# Reading the interface of a minibinder against an Inhibitor I9 protein

The starting design is an 84-residue minibinder that pairs its own β-strands with the C-terminal stretch of its target, an Inhibitor I9 domain-containing protein from Arabis alpina. Every structure and binding change here is computed, and none has been confirmed by measurement.

Target sequence: MKITYSHRPLMKIYMVNVDLGVYHDDCKQYEQLLHKVISGRSPKDALVYCYKKIESGFAAKLTYEEAVKLKGEKGIFEVVEQKIYLIDVMKLNG

Starting binder: MYAMRFRHPELGLEIEVLYDPEEKVIRTYVRPPPGMRVTVELEAPDLMLFIFVAVKLGGKRHYIRLIAPLPEELYRQIKEVLAQ

Structure prediction before any mutation:
């Protein structure tokens, strides 16, 4: 008897640096790219942000396995986990 | 005046975002160690300020998101300034 357990894979936010010679800085192109590597959800749900001036690319919510697949796609320079920090707003002066 | 300050635990990078409510101006100050290139972008969604930080050092890239929850009135003011 085979017993199969399913669990929800851990997702993180990854920053994806792309070759603008392959991708024309177009959010819809990034959704099409994501469709190739994600499963079980819409590319729109995975896409977090399309960068304008920070980098050429986008941020996406991916599992580690999906991020590895994405690294293998044409025109992908880097796929790197985004680190998140909470900071406070402080009122200055007295 | 309001400040949002960050010192990265490992990279030696310091970032300060100041909002002056009298002048209605946001100023971003970045203190990188030598050889580090830093780019910053701000966005104000859902009663928060997001500070997106891209770092290049020695051929490596680091991506950081700083999240500052904002009181409602401060949020409205900052969002208006960023929309300019």
């Amino acid at each position: 008897m085979k017993i199969t357990y399913s669990h929800r894979p851990l997702m993180k936010i990854y920053m994806v640096n792309v070759d603008l010679g392959v991708y024309h800085d177009d959010c819809k192109q990034y959704e099409q790219l994501l469709h190739k590597v994600i499963s079980g959800r819409s590319p729109k749900d995975a896409l977090v942000y399309c960068y304008k001036k920070i980098e050429s690319g986008f941020a996406a919510k991916l599992t580690y396995e999906e991020a590895v697949k994405l690294k293998g796609e044409k025109g992908i320079f880097e796929v790197v986990e985004q680190k998140i920090y909470l900071i406070d707003v402080m009122k200055l002066n007295g | 005046m309001y400040a949002m300050r960050f010192r990265h635990p490992e990279l030696g990078l310091e970032i300060e975002v100041l909002y002056d409510p009298e002048e209605k101006v946001i100023r971003t100050y970045v203190r990188p160690p030598p050889g580090m290139r830093v780019t910053v972008e701000l966005e104000a969604p859902d009663l928060m300020l997001f500070i997106f930080v891209a770092v290049k050092l020695g051929g490596k890239r680091h991506y950081i998101r700083l999240i500052a929850p904002l009181p409602e009135e401060l949020y409205r003011q900052i969002k208006e300034v960023l929309a300019q």

On binder strand 6, Tyr63, Arg65 and Ile67 form a ladder of backbone hydrogen bonds with target Lys83, Tyr85 and Ile87. On binder strand 1, Met1 and Ala3 continue the pairing with target Leu92 and Met90. Alongside, binder Thr39, Glu41, Phe52 and Ala54, on strands 4 and 5, meet a patch running from target Tyr49 to Ile54. This design is our first running best.

## 1. P69E

Binder Pro69, on strand 6, only grazes target Ile87 and Val89. The predicted consequence of P69E is preserved binding. The glutamate just brushes target Val89, so the position seems too peripheral for the new charge to matter. Proline stays.

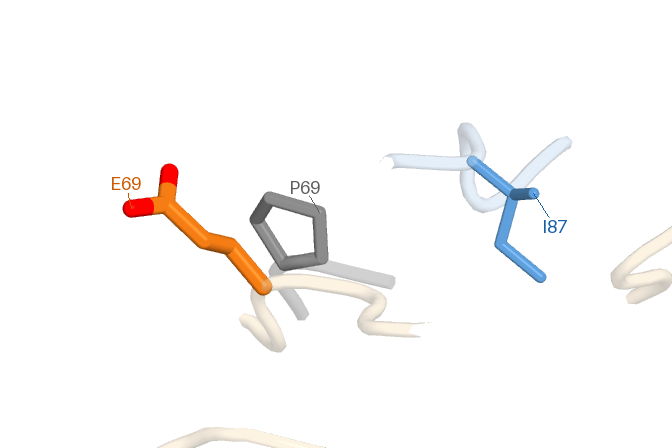
P69E near target Ile87, with the old side chain in gray, the new one in orange and the target in blue. Each close-up shows one of several predicted models, with close polar atoms joined by dashes; the text follows the consensus of the predictions, so the two can differ.

## 2. M1F/Y63L

Binder Met1 pairs its backbone with target Leu92, while binder Tyr63 lies against target Met15, Glu55, Val80 and Gln82. The M1F/Y63L variant is predicted to bind less tightly than the running best. Both positions keep their backbone bonds, and the phenylalanine adds packing against target Leu92, but the leucine side chain reaches only target Met15. I suspect the loss of the tyrosine ring, though the pair cannot settle that. Neither swap is kept.

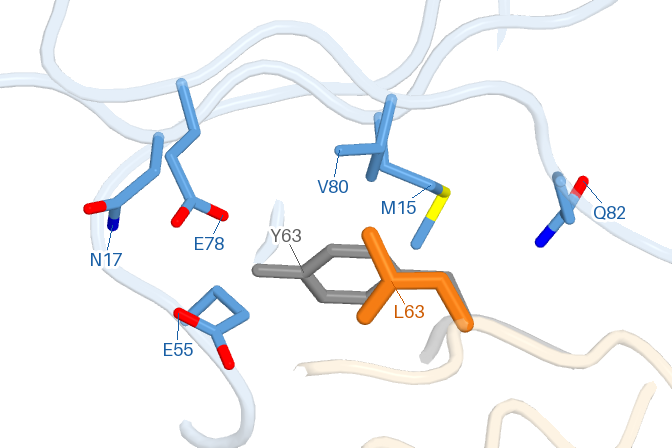
Y63L among target Met15, Asn17, Glu55, Glu78, Val80 and Gln82.

## 3. M48E/F52H

On binder strand 5, Met48 has no lasting target contact, while Phe52 rests on target Tyr51 and Ile54. If M48E/F52H is made, binding is expected to be better. The histidine sits against target Tyr49 and Tyr51 and hydrogen-bonds to the latter, and binder Glu41 gains a bond to the backbone of target Lys52. Binder Glu48 finds no steady partner. A polar ring plausibly suits these tyrosines, but neither swap is tested alone. Both enter the running best.

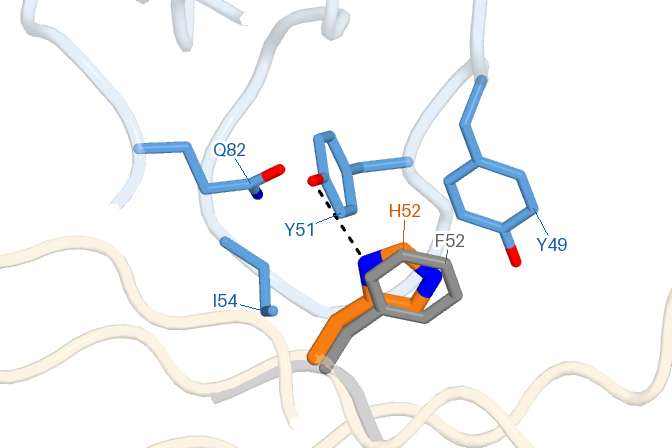
F52H with target Tyr49, Tyr51, Ile54 and Gln82.

## 4. A68M

Binder Ala68, on strand 6, tucks against target Ile87. For predicted binding, A68M is detrimental. The methionine spreads across target Ile87, Asp88 and Val89, while binder Thr39 loses contact with target Lys53. Extra bulk here may shift how the binder seats, so touching more of the target need not help. Alanine stays.

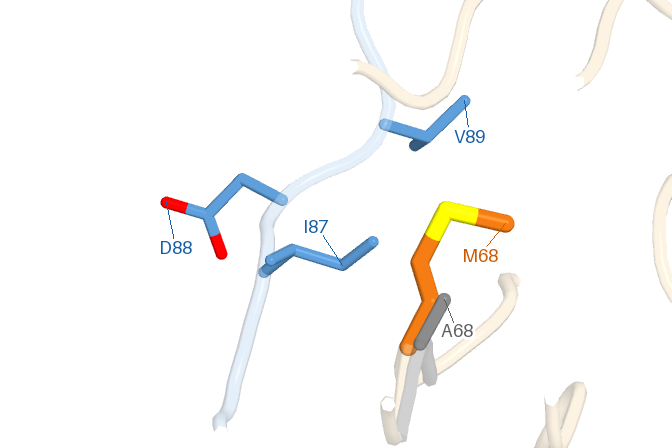
A68M beside target Ile87, Asp88 and Val89.

## 5. E43D

Binder Glu43, on strand 4, leans on target Tyr49. E43D is worth a look because shortening the side chain leaves modelled binding about where it was. Aspartate keeps both the charge and the tyrosine contact, which probably suffices. Elsewhere, binder Arg61 loses its salt bridge to target Glu78 and binder Tyr63 picks up target Glu55. The running best retains glutamate.

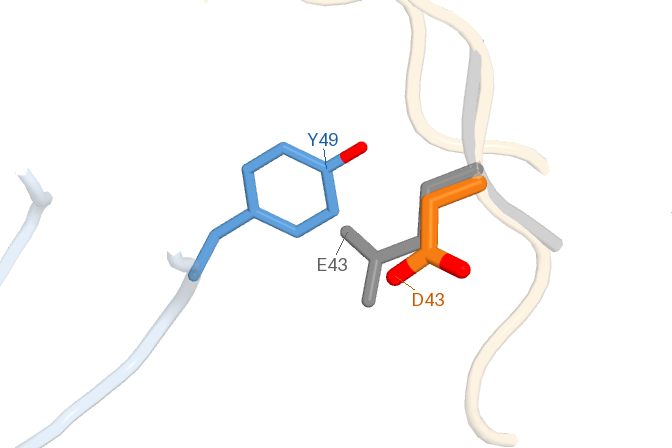
E43D next to target Tyr49.

## 6. R65T

Binder Arg65 belongs to the backbone ladder, and it also touches and hydrogen-bonds to target Gln82. The computed consequence of R65T is much the same binding. Threonine preserves the ladder and the bond to target Gln82, and contacts target Ile84. A small, strand-friendly polar residue can apparently stand in, so positive charge looks dispensable. Arginine remains in place.

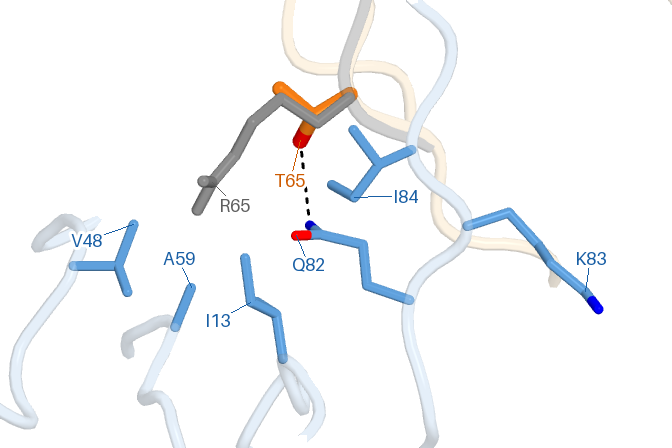
R65T with target Ile13, Val48, Ala59, Gln82, Lys83 and Ile84.

## 7. F6Y/H62E

Binder Phe6, on strand 1, covers target Tyr85 and Ile87; binder His62, on strand 6, has no steady target partner. The F6Y/H62E variant is predicted to bind about as tightly as the running best. The glutamate forms a salt bridge with target Lys83, but the tyrosine gives up target Ile87, and binder His8 and Pro9 lose their contacts with target Tyr85. A gain and a loss may be cancelling. The pair is not carried forward.

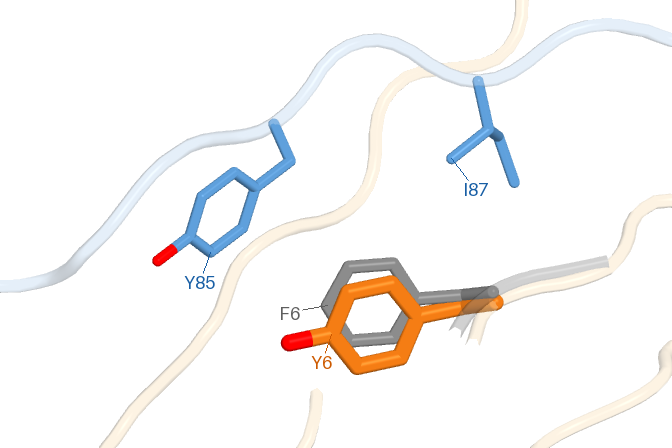
F6Y beside target Tyr85 and Ile87.

## 8. R5T

Binder Arg5, on strand 1, makes only glancing contact with target Ile87, Met90 and Leu92. With R5T, binding is expected to be comparable. The threonine just skims target Ile87 and Asp88, suggesting that neither side chain contributes much. The running best is unchanged.

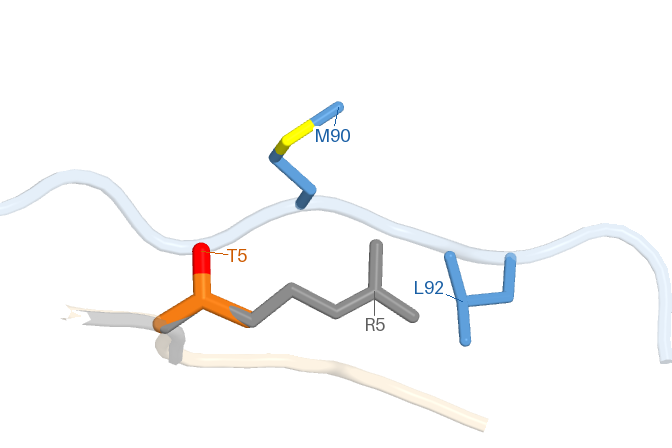
R5T near target Met90 and Leu92.

## 9. Y63L

In the running best, binder Tyr63 lies on target Met15 and Val80 and hydrogen-bonds to target Glu78. On its own, Y63L is detrimental to predicted binding. Leucine keeps the backbone pairing and touches target Met15, Tyr51 and Gln82, but loses target Val80 and Glu78. This site has both nonpolar and acidic residues, so a ring tipped with a hydroxyl probably serves it better. That supports the suspicion from variant 2, and tyrosine stays.

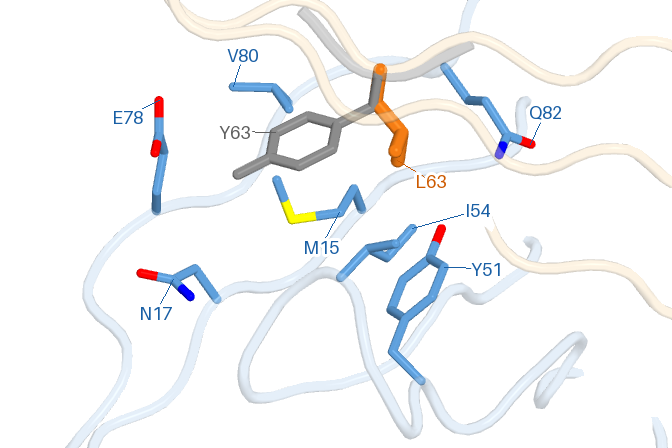
Y63L among target Met15, Asn17, Tyr51, Ile54, Glu78, Val80 and Gln82.

## 10. P45D

Binder Pro45, on strand 4, makes no persistent contact with the target. P45D deserves a look because it improves predicted binding. The aspartate has no steady partner either, so its own contacts do not explain the gain. Elsewhere there is a reshuffle: binder Arg65 gains target Ile84, for example, while binder Leu66 loses target Ile87. Removing proline's backbone constraint may let the sheet settle differently. P45D joins the running best.

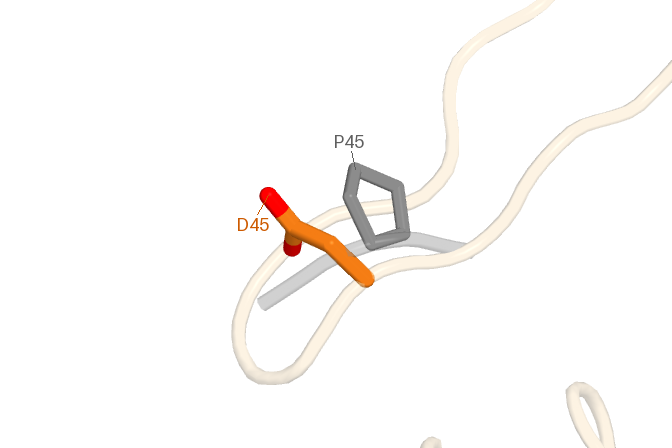
P45D, with no target residue close enough to be drawn.

## 11. R65E

Binder Arg65 now rests against target Ile84 while pairing its backbone with target Lys83 and Tyr85. The predicted consequence of R65E is greatly weakened binding. The backbone bonds survive, but the contact with target Ile84 goes, as does the hydrogen bond from binder His52 to target Tyr51. A carboxylate is probably costly to bury beside this largely nonpolar surface, and it may unsettle the neighboring patch. The swap is dropped.

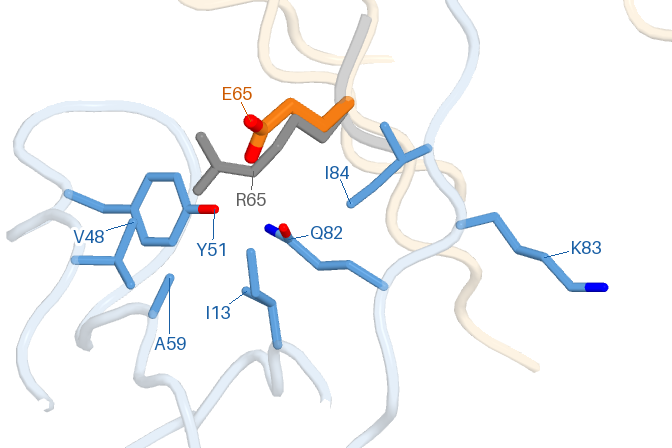
R65E with target Ile13, Val48, Tyr51, Ala59, Gln82, Lys83 and Ile84.

## 12. R65A

Here the same binder arginine, lying against target Ile84, is trimmed to a methyl group. The R65A variant is modelled to bind less tightly than the running best. Alanine holds the ladder but does not reach target Ile84. Threonine did reach it and was tolerated, so I infer that this packing matters and that glutamate's charge adds a further penalty. Arginine stays.

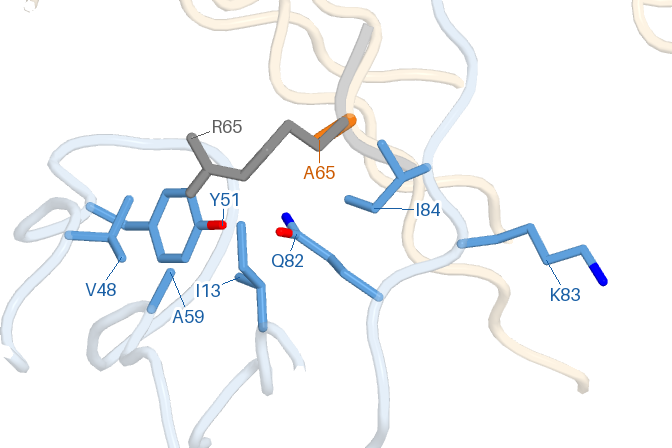
R65A with target Ile13, Val48, Tyr51, Ala59, Gln82, Lys83 and Ile84.

## 13. D45I/H52D

Binder Asp45 has no lasting target contact, whereas binder His52 engages target Tyr49 and Tyr51. If D45I/H52D is made, binding is expected to be far poorer. The variant cannot be placed reliably on the target, so there are no new contacts to read. Trading the histidine ring for a short acid is a plausible cause, but the isoleucine also replaces an aspartate that had helped. Neither is kept.

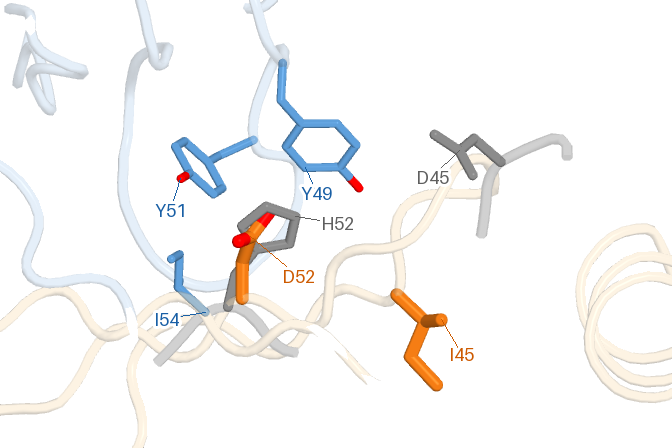
H52D and D45I laid onto the earlier design's pose, with target Tyr49, Tyr51 and Ile54.

## 14. H62E

Binder His62 sits just before the strand 6 ladder without steadily touching the target. For computed binding, H62E is beneficial. The glutamate lies against target Lys83, and complementary charge is a likely reason, although no salt bridge appears this time. F6Y may have masked this benefit in variant 7, but that background also lacked P45D. H62E enters the running best.

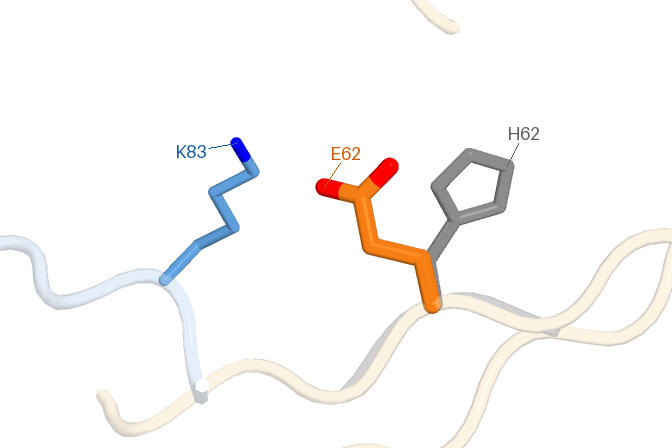
H62E beside target Lys83.

## 15. H8D

Binder His8, in the loop after strand 1, only brushes target Tyr85. H8D is of interest because it adds a charge with little change in predicted binding. The aspartate is just as loosely engaged, which probably explains the tolerance. Nearby, binder Leu66 replaces binder Phe6 against target Ile87, and binder Pro9 loses target Tyr85. Histidine is retained.

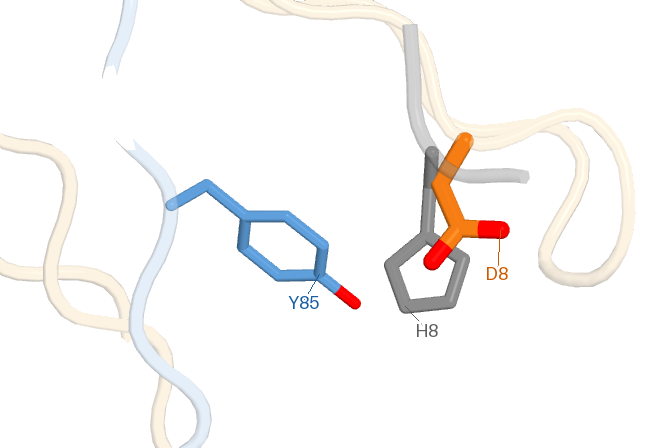
H8D near target Tyr85.

## 16. E41P

Binder Glu41, on strand 4, nestles against target Tyr49, Tyr51, Lys52 and Lys53. It hydrogen-bonds to target Tyr49 and to the backbone of the target's Lys52 to Ile54 loop. The predicted consequence of E41P is much weaker binding. No trustworthy bound arrangement emerges. Proline has no carboxylate to offer the loop and tends to distort strands, and either could account for the loss. Glutamate stays.

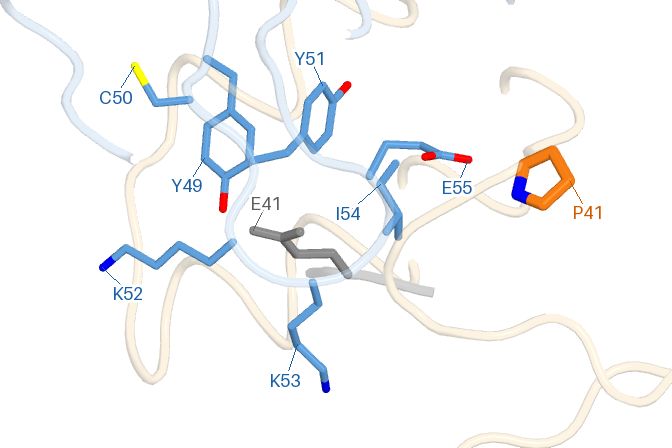
E41P laid onto the earlier design's pose, with target Tyr49 through Glu55.

## 17. E43V

Binder Glu43 contacts target Tyr49, on the same face of strand 4 as binder Glu41. The E43V variant is predicted to bind far less tightly than the running best. Valine still touches that tyrosine, but binder Glu41 loses its contacts with target Tyr51 and Lys52, including the bond to the latter's backbone. Since aspartate was tolerated, an acidic or at least polar neighbor may help seat binder Glu41. The swap is not kept.

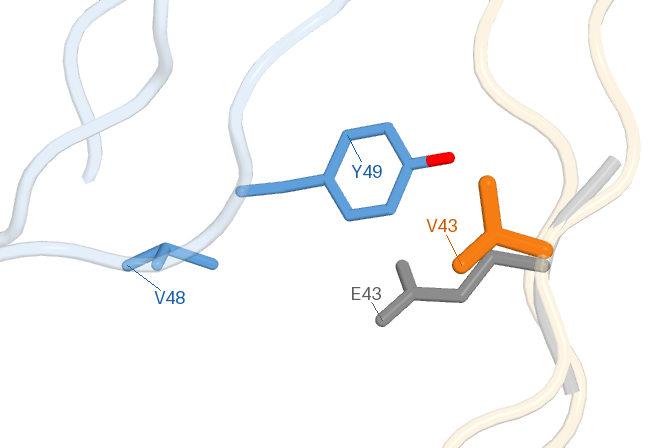
E43V beside target Val48 and Tyr49.

## What this target wants from a binder

The overall best is variant 14, which carries P45D/M48E/F52H/H62E. It is predicted to bind far better than the starting design, and its interface is modelled with confidence.

Final binder: MYAMRFRHPELGLEIEVLYDPEEKVIRTYVRPPPGMRVTVELEADDLELFIHVAVKLGGKREYIRLIAPLPEELYRQIKEVLAQ

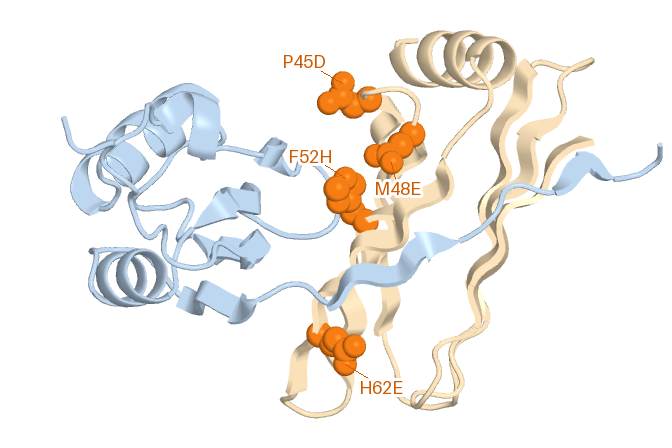
The whole final complex, with the target in pale blue, the binder in pale orange and the side chains that differ from the start as orange spheres.

The predictions favor a binder that pairs strands 6 and 1 with the target from Lys83 to Leu92, with nonpolar binder residues such as Met4, Phe6, Ile64 and Ile67 lining the seam. Along binder strand 6 they favor glutamate at 62 facing target Lys83, tyrosine at 63, arginine or threonine at 65 to reach target Ile84, and a small residue at 68.

At the target's Tyr49 to Ile54 patch, they favor binder Glu41 bonded to the loop backbone, an acid at binder 43, and a histidine at binder 52, which was introduced only together with Glu48. Aspartate at binder 45 appears to help indirectly, while binder positions 5, 8 and 69 tolerate the swaps tried.

The binder changes to avoid, by these predictions, are above all proline at 41, valine at 43, glutamate at 65 and the D45I/H52D pair, followed by leucine at 63, alanine at 65 and methionine at 68.